An aspartate on one of the target's helices stood out at this site, with side chains from all three binding loops and the framework of the starting nanobody gathered around it. The target was a bacterial methylated-DNA-[protein]-cysteine S-methyltransferase DNA binding domain-containing protein. Every structure and outcome described here was computed, not measured.

Target sequence: MVSYFSNNTSLENRALQIWQVLIGFSYDRKITTYGEIADILGYKGAGTMDRQLGHILHFCSQNKLPPLSVLVVNAETGLPGDGFDSIGDLHKSREKVFNYDWFNLMPPTPEQFAQSWSVAEENDFNI

Starting nanobody: DVQLQASGGGSVQAGGSLRLSCVASQNISSFYSTGWYRQVPGSQRERVALIHFGDIKYAGSVEGRFTISRDNAKNSIYLQMNNLKPEDSAVYYCRASGDDSYWGQGTQVTVSS

In silico complex, binder last:
Amino acid sequence: MVSYFSNNTSLENRALQIWQVLIGFSYDRKITTYGEIADILGYKGAGTMDRQLGHILHFCSQNKLPPLSVLVVNAETGLPGDGFDSIGDLHKSREKVFNYDWFNLMPPTPEQFAQSWSVAEENDFNI
Amino acid sequence: DVQLQASGGGSVQAGGSLRLSCVASQNISSFYSTGWYRQVPGSQRERVALIHFGDIKYAGSVEGRFTISRDNAKNSIYLQMNNLKPEDSAVYYCRASGDDSYWGQGTQVTVSS
Repeated sequence: MVSYFSNNTSLENRALQIWQVLIGFSYDRKITTYGEIADILGYKGAGTMDRQLGHILHFCSQNKLPPLSVLVVNAETGLPGDGFDSIGDLHKSREKVFNYDWFNLMPPTPEQFAQSWSVAEENDFNI
Repeated sequence: DVQLQASGGGSVQAGGSLRLSCVASQNISSFYSTGWYRQVPGSQRERVALIHFGDIKYAGSVEGRFTISRDNAKNSIYLQMNNLKPEDSAVYYCRASGDDSYWGQGTQVTVSS
């Protein structure tokens, strides 16, 4: 039986949906924008997908993977959004992303993304 | 290293309001998470309010009374505290998290009956 993202719209499912686009863009060494991803995936509005990308950021950080989310920039500034900070070394971060063999990595599950998000929130409690 | 400077604490009577401010030494756009915590002597520090990639959460005891906000242009994080109760008395700490996490030094809030 097949499942569709249109019936599974939680942040962690959307994180997986975006992940699939970004690993292809990494192979092509492509920087993309919030708007382009929204157009590809049929998301409404010009809003941010920062929470979904935040799931990707936390998963990569906690598993010592390159920060895949740095491929996504705000079209107006040309820079990643708030909290996706590679400011001192954006070029190096992108090179790490582009040079990683993402297609050899088993795709993370929505549950893994949700766990990474929860771990990040719990770290804010654990002093 | 990032420095967070918390201010705005003080003494008020129950039912009063205070606005806490936290100014960061670098752009707060570098942090995916910013929040306010509080600690009563002898107790563990508890989270009061959090902004995490724009997702806002409050402790149940303050929901509806407290409002967290951030202003990237002013490098500041705020906590508007309304309808204060004696049990809100604590030292309030701001926190910012990105690659690393940083704490402010705290500001005392004292609410009298």

Numbering runs sequentially along each chain, not by an antibody scheme. The aspartate was Asp124. Elsewhere the target offered a hydrophobic patch (Leu57, Phe84 and Trp117) beside His58, and a loop running from Asp82 to Ile87. The starting nanobody was the first baseline, the design a variant had to beat.

## Variant 1: F53L

F53L, in CDR2, was superior by the score and became the baseline. Phenylalanine had lain against the target's hydrophobic patch and reached Arg51. Leucine gave up Arg51 but kept the other contacts, suggesting that the patch did not need an aromatic ring. Meanwhile, the binder's Ser29 gained a hydrogen bond to Asp85, and its Ser97 lost one to Asp124.

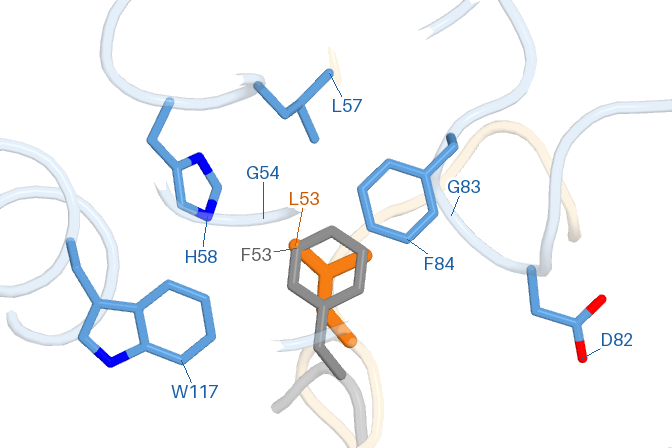
F53L, with the old side chain gray, the new one orange, and target residues including Leu57, Phe84 and Trp117 blue. Only one of the repeated predictions is pictured each time, with dashes for its possible hydrogen bonds; only those that persist from model to model count as bonds in the text.

## Variant 2: N27K and G54E

Together, N27K in CDR1 and G54E in CDR2 were expected to enhance affinity, and both were kept. Asparagine had only grazed the target's Asp85, whereas lysine formed a salt bridge with it and a hydrogen bond to the Ser86 backbone. Glycine had lacked a steady partner, while glutamate paired with the target's Arg51, despite the like charge of Asp50 nearby. Either new charge pair could explain the gain.

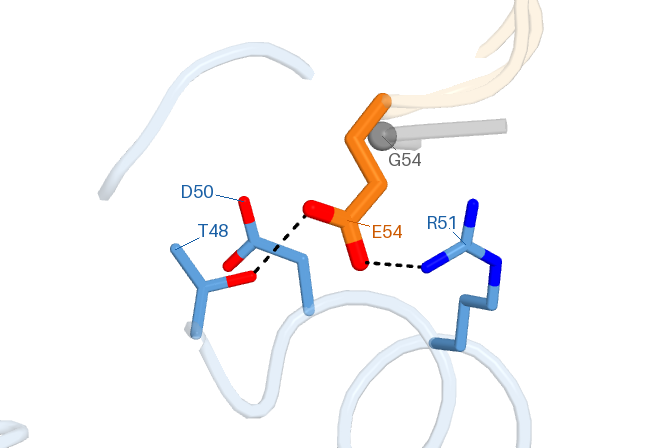
G54E beside target residues Thr48, Asp50 and Arg51.

## Variant 3: F31L

The CDR1 mutation F31L was far inferior by the score. Phenylalanine had only brushed the target's Gly83, yet with leucine the nanobody could not be placed reliably. So slight a contact does not explain the loss; perhaps the ring supported the loop's shape.

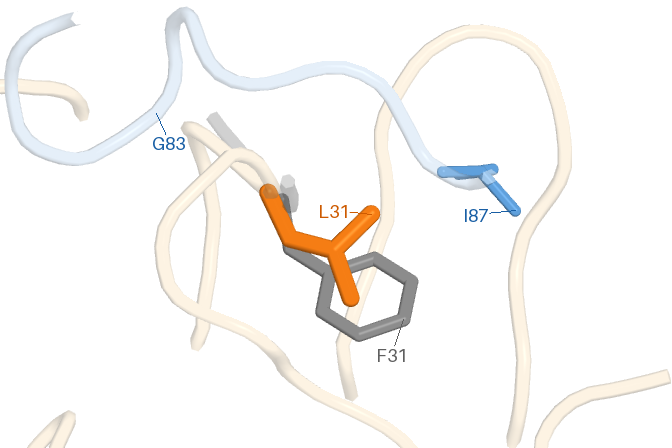
F31L overlaid on the baseline pose, near target Gly83 and Ile87.

## Variant 4: S30D and S33G

Pairing S30D with S33G in CDR1 was expected to reduce affinity sharply. Ser30 had rested against the target's Ile87, and Ser33 had hydrogen-bonded to Asp124. No dependable binding arrangement emerged. The new aspartate may have been repelled by the target's Asp85, while glycine had no hydroxyl to offer Asp124.

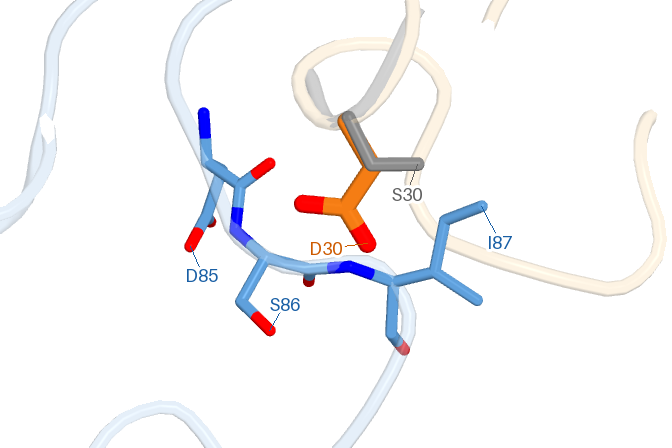
S30D overlaid on the baseline pose, with target Asp85, Ser86 and Ile87.

## Variant 5: Q26I and K27H

With Q26I and K27H in CDR1, the design was inferior by the score, and the baseline stood. Gln26 had touched the target's Ile87, and Lys27 had engaged Asp85 and Ser86. Neither replacement held a steady contact, and the binder's Ser29 lost backbone hydrogen bonds to Phe84 and Asp85. Histidine, shorter and mostly neutral, was probably a poor substitute in the salt bridge.

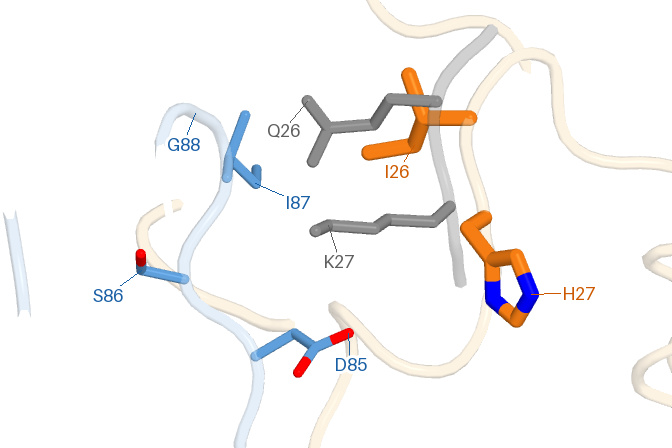
Q26I and K27H beside the target stretch from Asp85 to Gly88.

## Variant 6: H52K and R95N

A large reduction in affinity was expected from H52K in CDR2 with R95N in CDR3. His52 had hydrogen-bonded to the target's His58 and Asp124 while lying against Trp117 and Ala120; Arg95 had bonded to the Asn123 backbone. The modelled complex became uncertain. Lysine probably could not reproduce the ring's bonding geometry, and asparagine lacked arginine's reach.

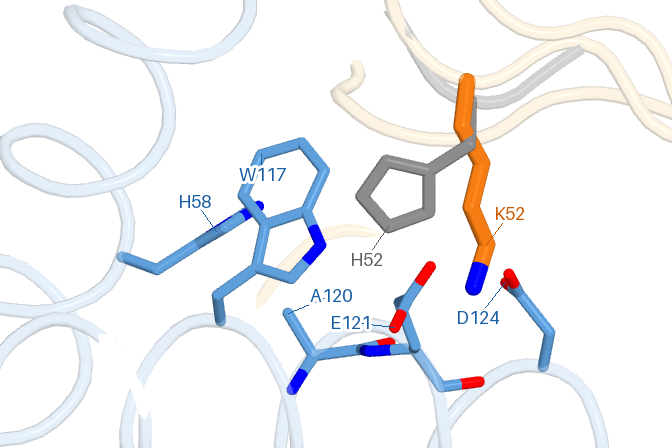
H52K overlaid on the baseline pose, among target His58, Trp117 and Asp124.

## Variant 7: Y32D and L53I

Y32D in CDR1, combined with L53I in CDR2, was far inferior by the score. Tyr32 had met the target's His58 and Ala120 and hydrogen-bonded to Asn123, while Leu53 had touched Gly83, Phe84 and Trp117. The variant had no trustworthy placement. Exchanging a broad ring for a small charged group beside a hydrophobic patch may have been costly.

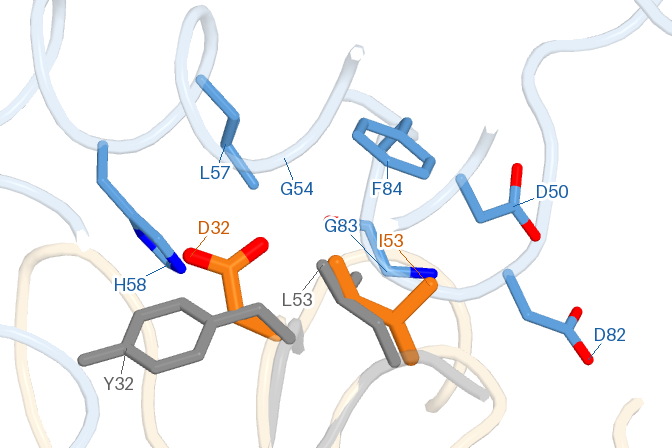
Y32D and L53I overlaid on the baseline pose, near target Leu57, His58 and Phe84.

## Variant 8: S30A and L53I

S30A in CDR1, combined with L53I in CDR2, was superior by the score, and both entered the baseline. Serine had touched only the target's Ile87, but alanine also nestled against Asp85 and Ser86. Isoleucine kept Phe84 and Trp117 and traded Gly83 for Asp50. The binder's Arg70 gained a salt bridge with Asp82. Neither mutation could be credited alone, but the result pointed to Y32D as the previous variant's likelier problem.

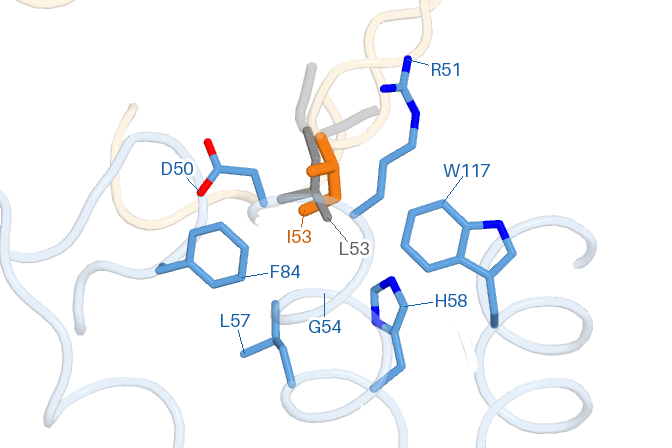
L53I among target residues including Asp50, Phe84 and Trp117.

## Variant 9: Y32M

On its own, Y32M was expected to reduce affinity greatly. The CDR1 tyrosine had lain against the target's Leu57 and His58, and methionine left the binding mode unresolved. Hydrophobicity alone was apparently insufficient, so the flat, rigid ring may have mattered.

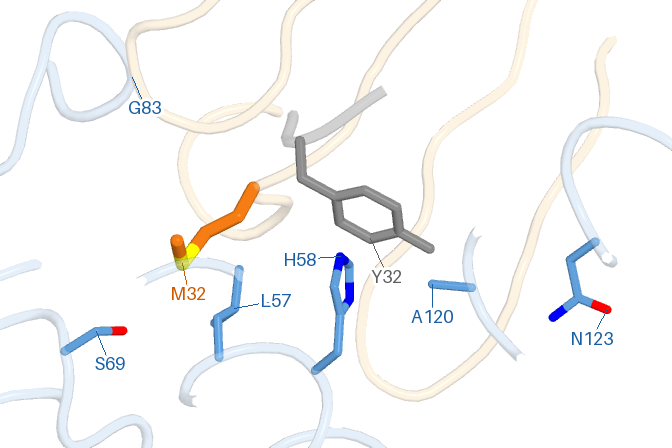
Y32M near target Leu57, His58, Ala120 and Asn123.

## Variant 10: A30I and H52I

By the score, A30I with H52I was far inferior. Ala30 had fitted against the target's Asp85 to Ile87, and His52 had linked His58 and Asp124. No convincing complex formed in the prediction. Isoleucine may have crowded the first site, and its side chain could not hydrogen-bond at the second.

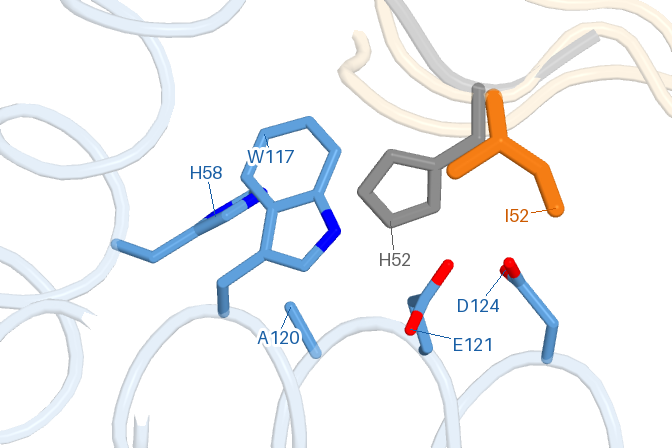
H52I overlaid on the baseline pose, with target His58, Trp117 and Asp124.

## Variant 11: Y32G and D99S

Y32G in CDR1 and D99S in CDR3 were together expected to reduce affinity substantially. Glycine made a backbone hydrogen bond to the target's Gly83 but surrendered tyrosine's contacts with Leu57 and His58. The binder's His52 also lost its bond to Asp124. Position 99 only skimmed the target before and after, making the missing ring the likelier cause.

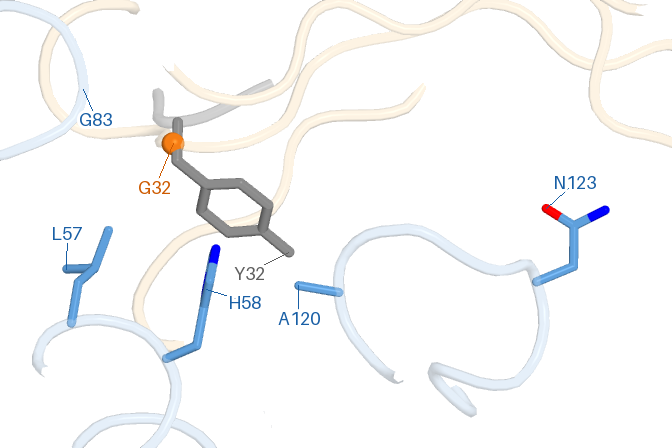
Y32G with target residues including Leu57, His58 and Gly83.

## Variant 12: S29Y

S29Y, in CDR1, proved far inferior by the score. Serine had made backbone hydrogen bonds with the target's Gly83, Phe84 and Asp85, plus a further bond to Asp85. Tyrosine leaned on Asp82 and Asp85 but retained only the Gly83 bond. Its bulk probably disturbed the close pairing of the backbones.

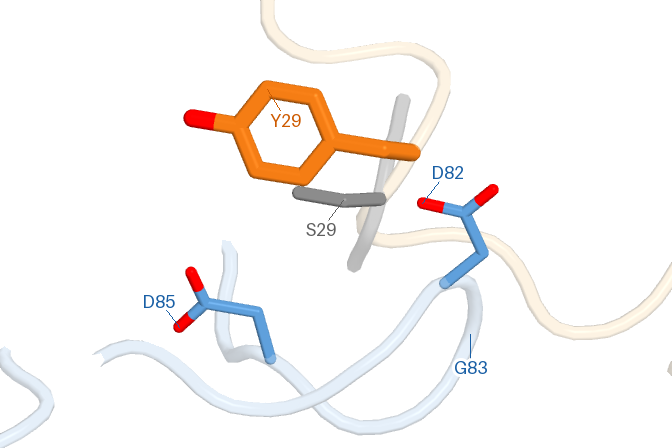
S29Y beside target Asp82, Gly83 and Asp85.

## Variant 13: A30S and H52L

Affinity was expected to be much reduced by A30S with H52L. The nanobody's position became uncertain, leaving no new contacts to interpret. Serine had served at position 30 in earlier baselines, so suspicion fell on leucine, which could not replace histidine's hydrogen bonds to the target's His58 and Asp124.

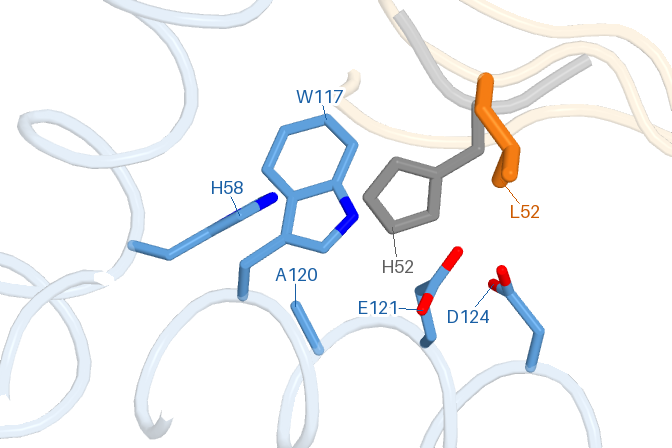
H52L overlaid on the baseline pose, near target His58, Trp117 and Asp124.

## Variant 14: A30G and H52L

The combination of A30G and H52L was also far inferior by the score, with no reliable fit to the target. Glycine removed the methyl group beside the target's Asp85 to Ile87 and may have loosened CDR1. Still, losing the binder's His52 was the simpler shared explanation.

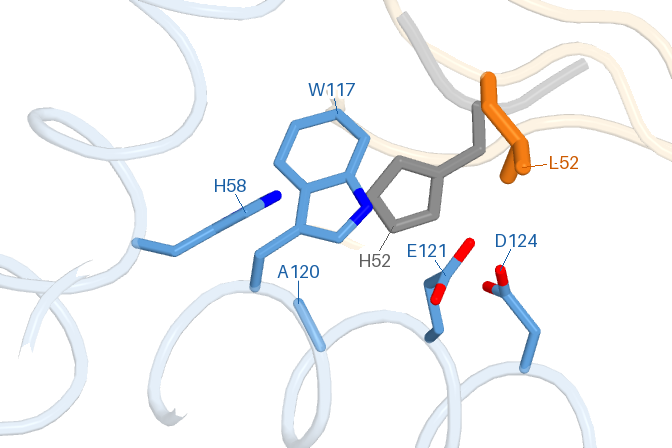
H52L overlaid on the baseline pose, with target His58, Ala120, Glu121 and Asp124.

## Variant 15: H52L and I53Y

The adjacent CDR2 mutations H52L and I53Y were expected to reduce affinity severely. Ile53 had contacted the target's Asp50, Phe84 and Trp117, but the variant's contacts could not be established. Tyrosine may have been too large or polar there, although the missing histidine could have sufficed.

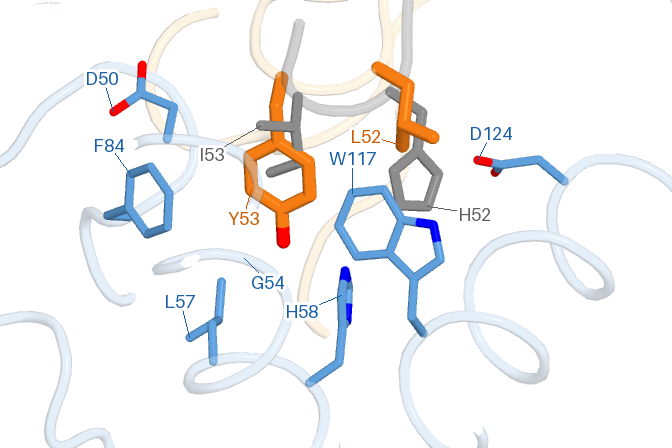
H52L and I53Y among target His58, Phe84, Trp117 and Asp124.

## Variant 16: K27G and R95P

K27G in CDR1 with R95P in CDR3 was far inferior by the score, and no credible complex was predicted. The mutations removed the side chains that had paired with the target's Asp85 and bonded to its Asn123 backbone. Proline may also have distorted the base of CDR3.

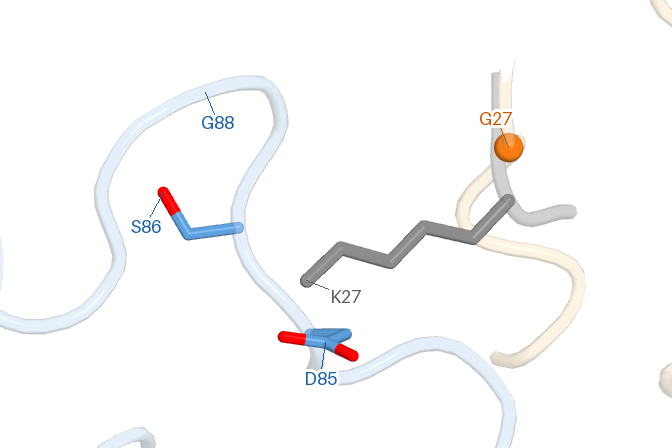
K27G overlaid on the baseline pose, beside target Asp85, Ser86 and Gly88.

## What the predictions favored

Variant 8 was the best design overall. It carried N27K, S30A, F53I and G54E, was far superior to the start by the score, and had a confidently predicted interface.

Final nanobody: DVQLQASGGGSVQAGGSLRLSCVASQKISAFYSTGWYRQVPGSQRERVALIHIEDIKYAGSVEGRFTISRDNAKNSIYLQMNNLKPEDSAVYYCRASGDDSYWGQGTQVTVSS

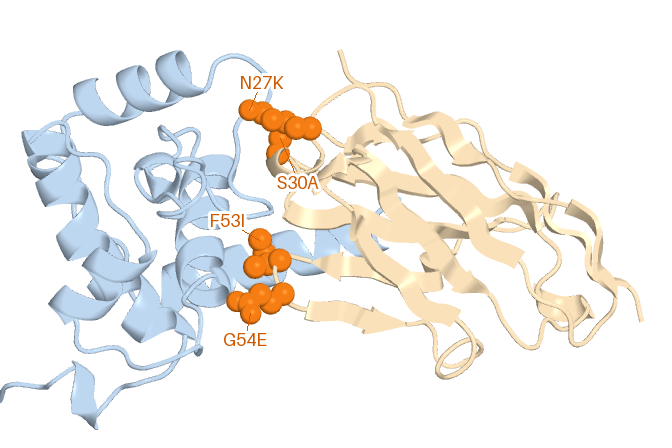
The final complex, with the target pale blue, the binder pale orange, and side chains that differ from the start as orange spheres.

The predictions favored a CDR1 lying close along the target's loop: lysine at 27 for Asp85, a small serine at 29 for backbone pairing, and alanine at 30. They also favored keeping the binder's Phe31 and Tyr32, the latter against the target's Leu57 and His58.

In CDR2, they favored histidine at 52 between the target's His58 and Asp124, a branched aliphatic side chain at 53 against Phe84 and Trp117, and glutamate at 54 facing Arg51. The binder's Ser33 and Arg95 added hydrogen bonds to Asp124 and Asn123, while its unmutated framework covered Phe125 and Ile127.

The changes to avoid, according to the predictions, were bulk at 29 and loss of the rings at 31 or 32. Replacing Lys27, Ser33, His52 or Arg95, or putting a large or acidic residue at 30, also looked unfavorable, although that evidence came only from paired mutations.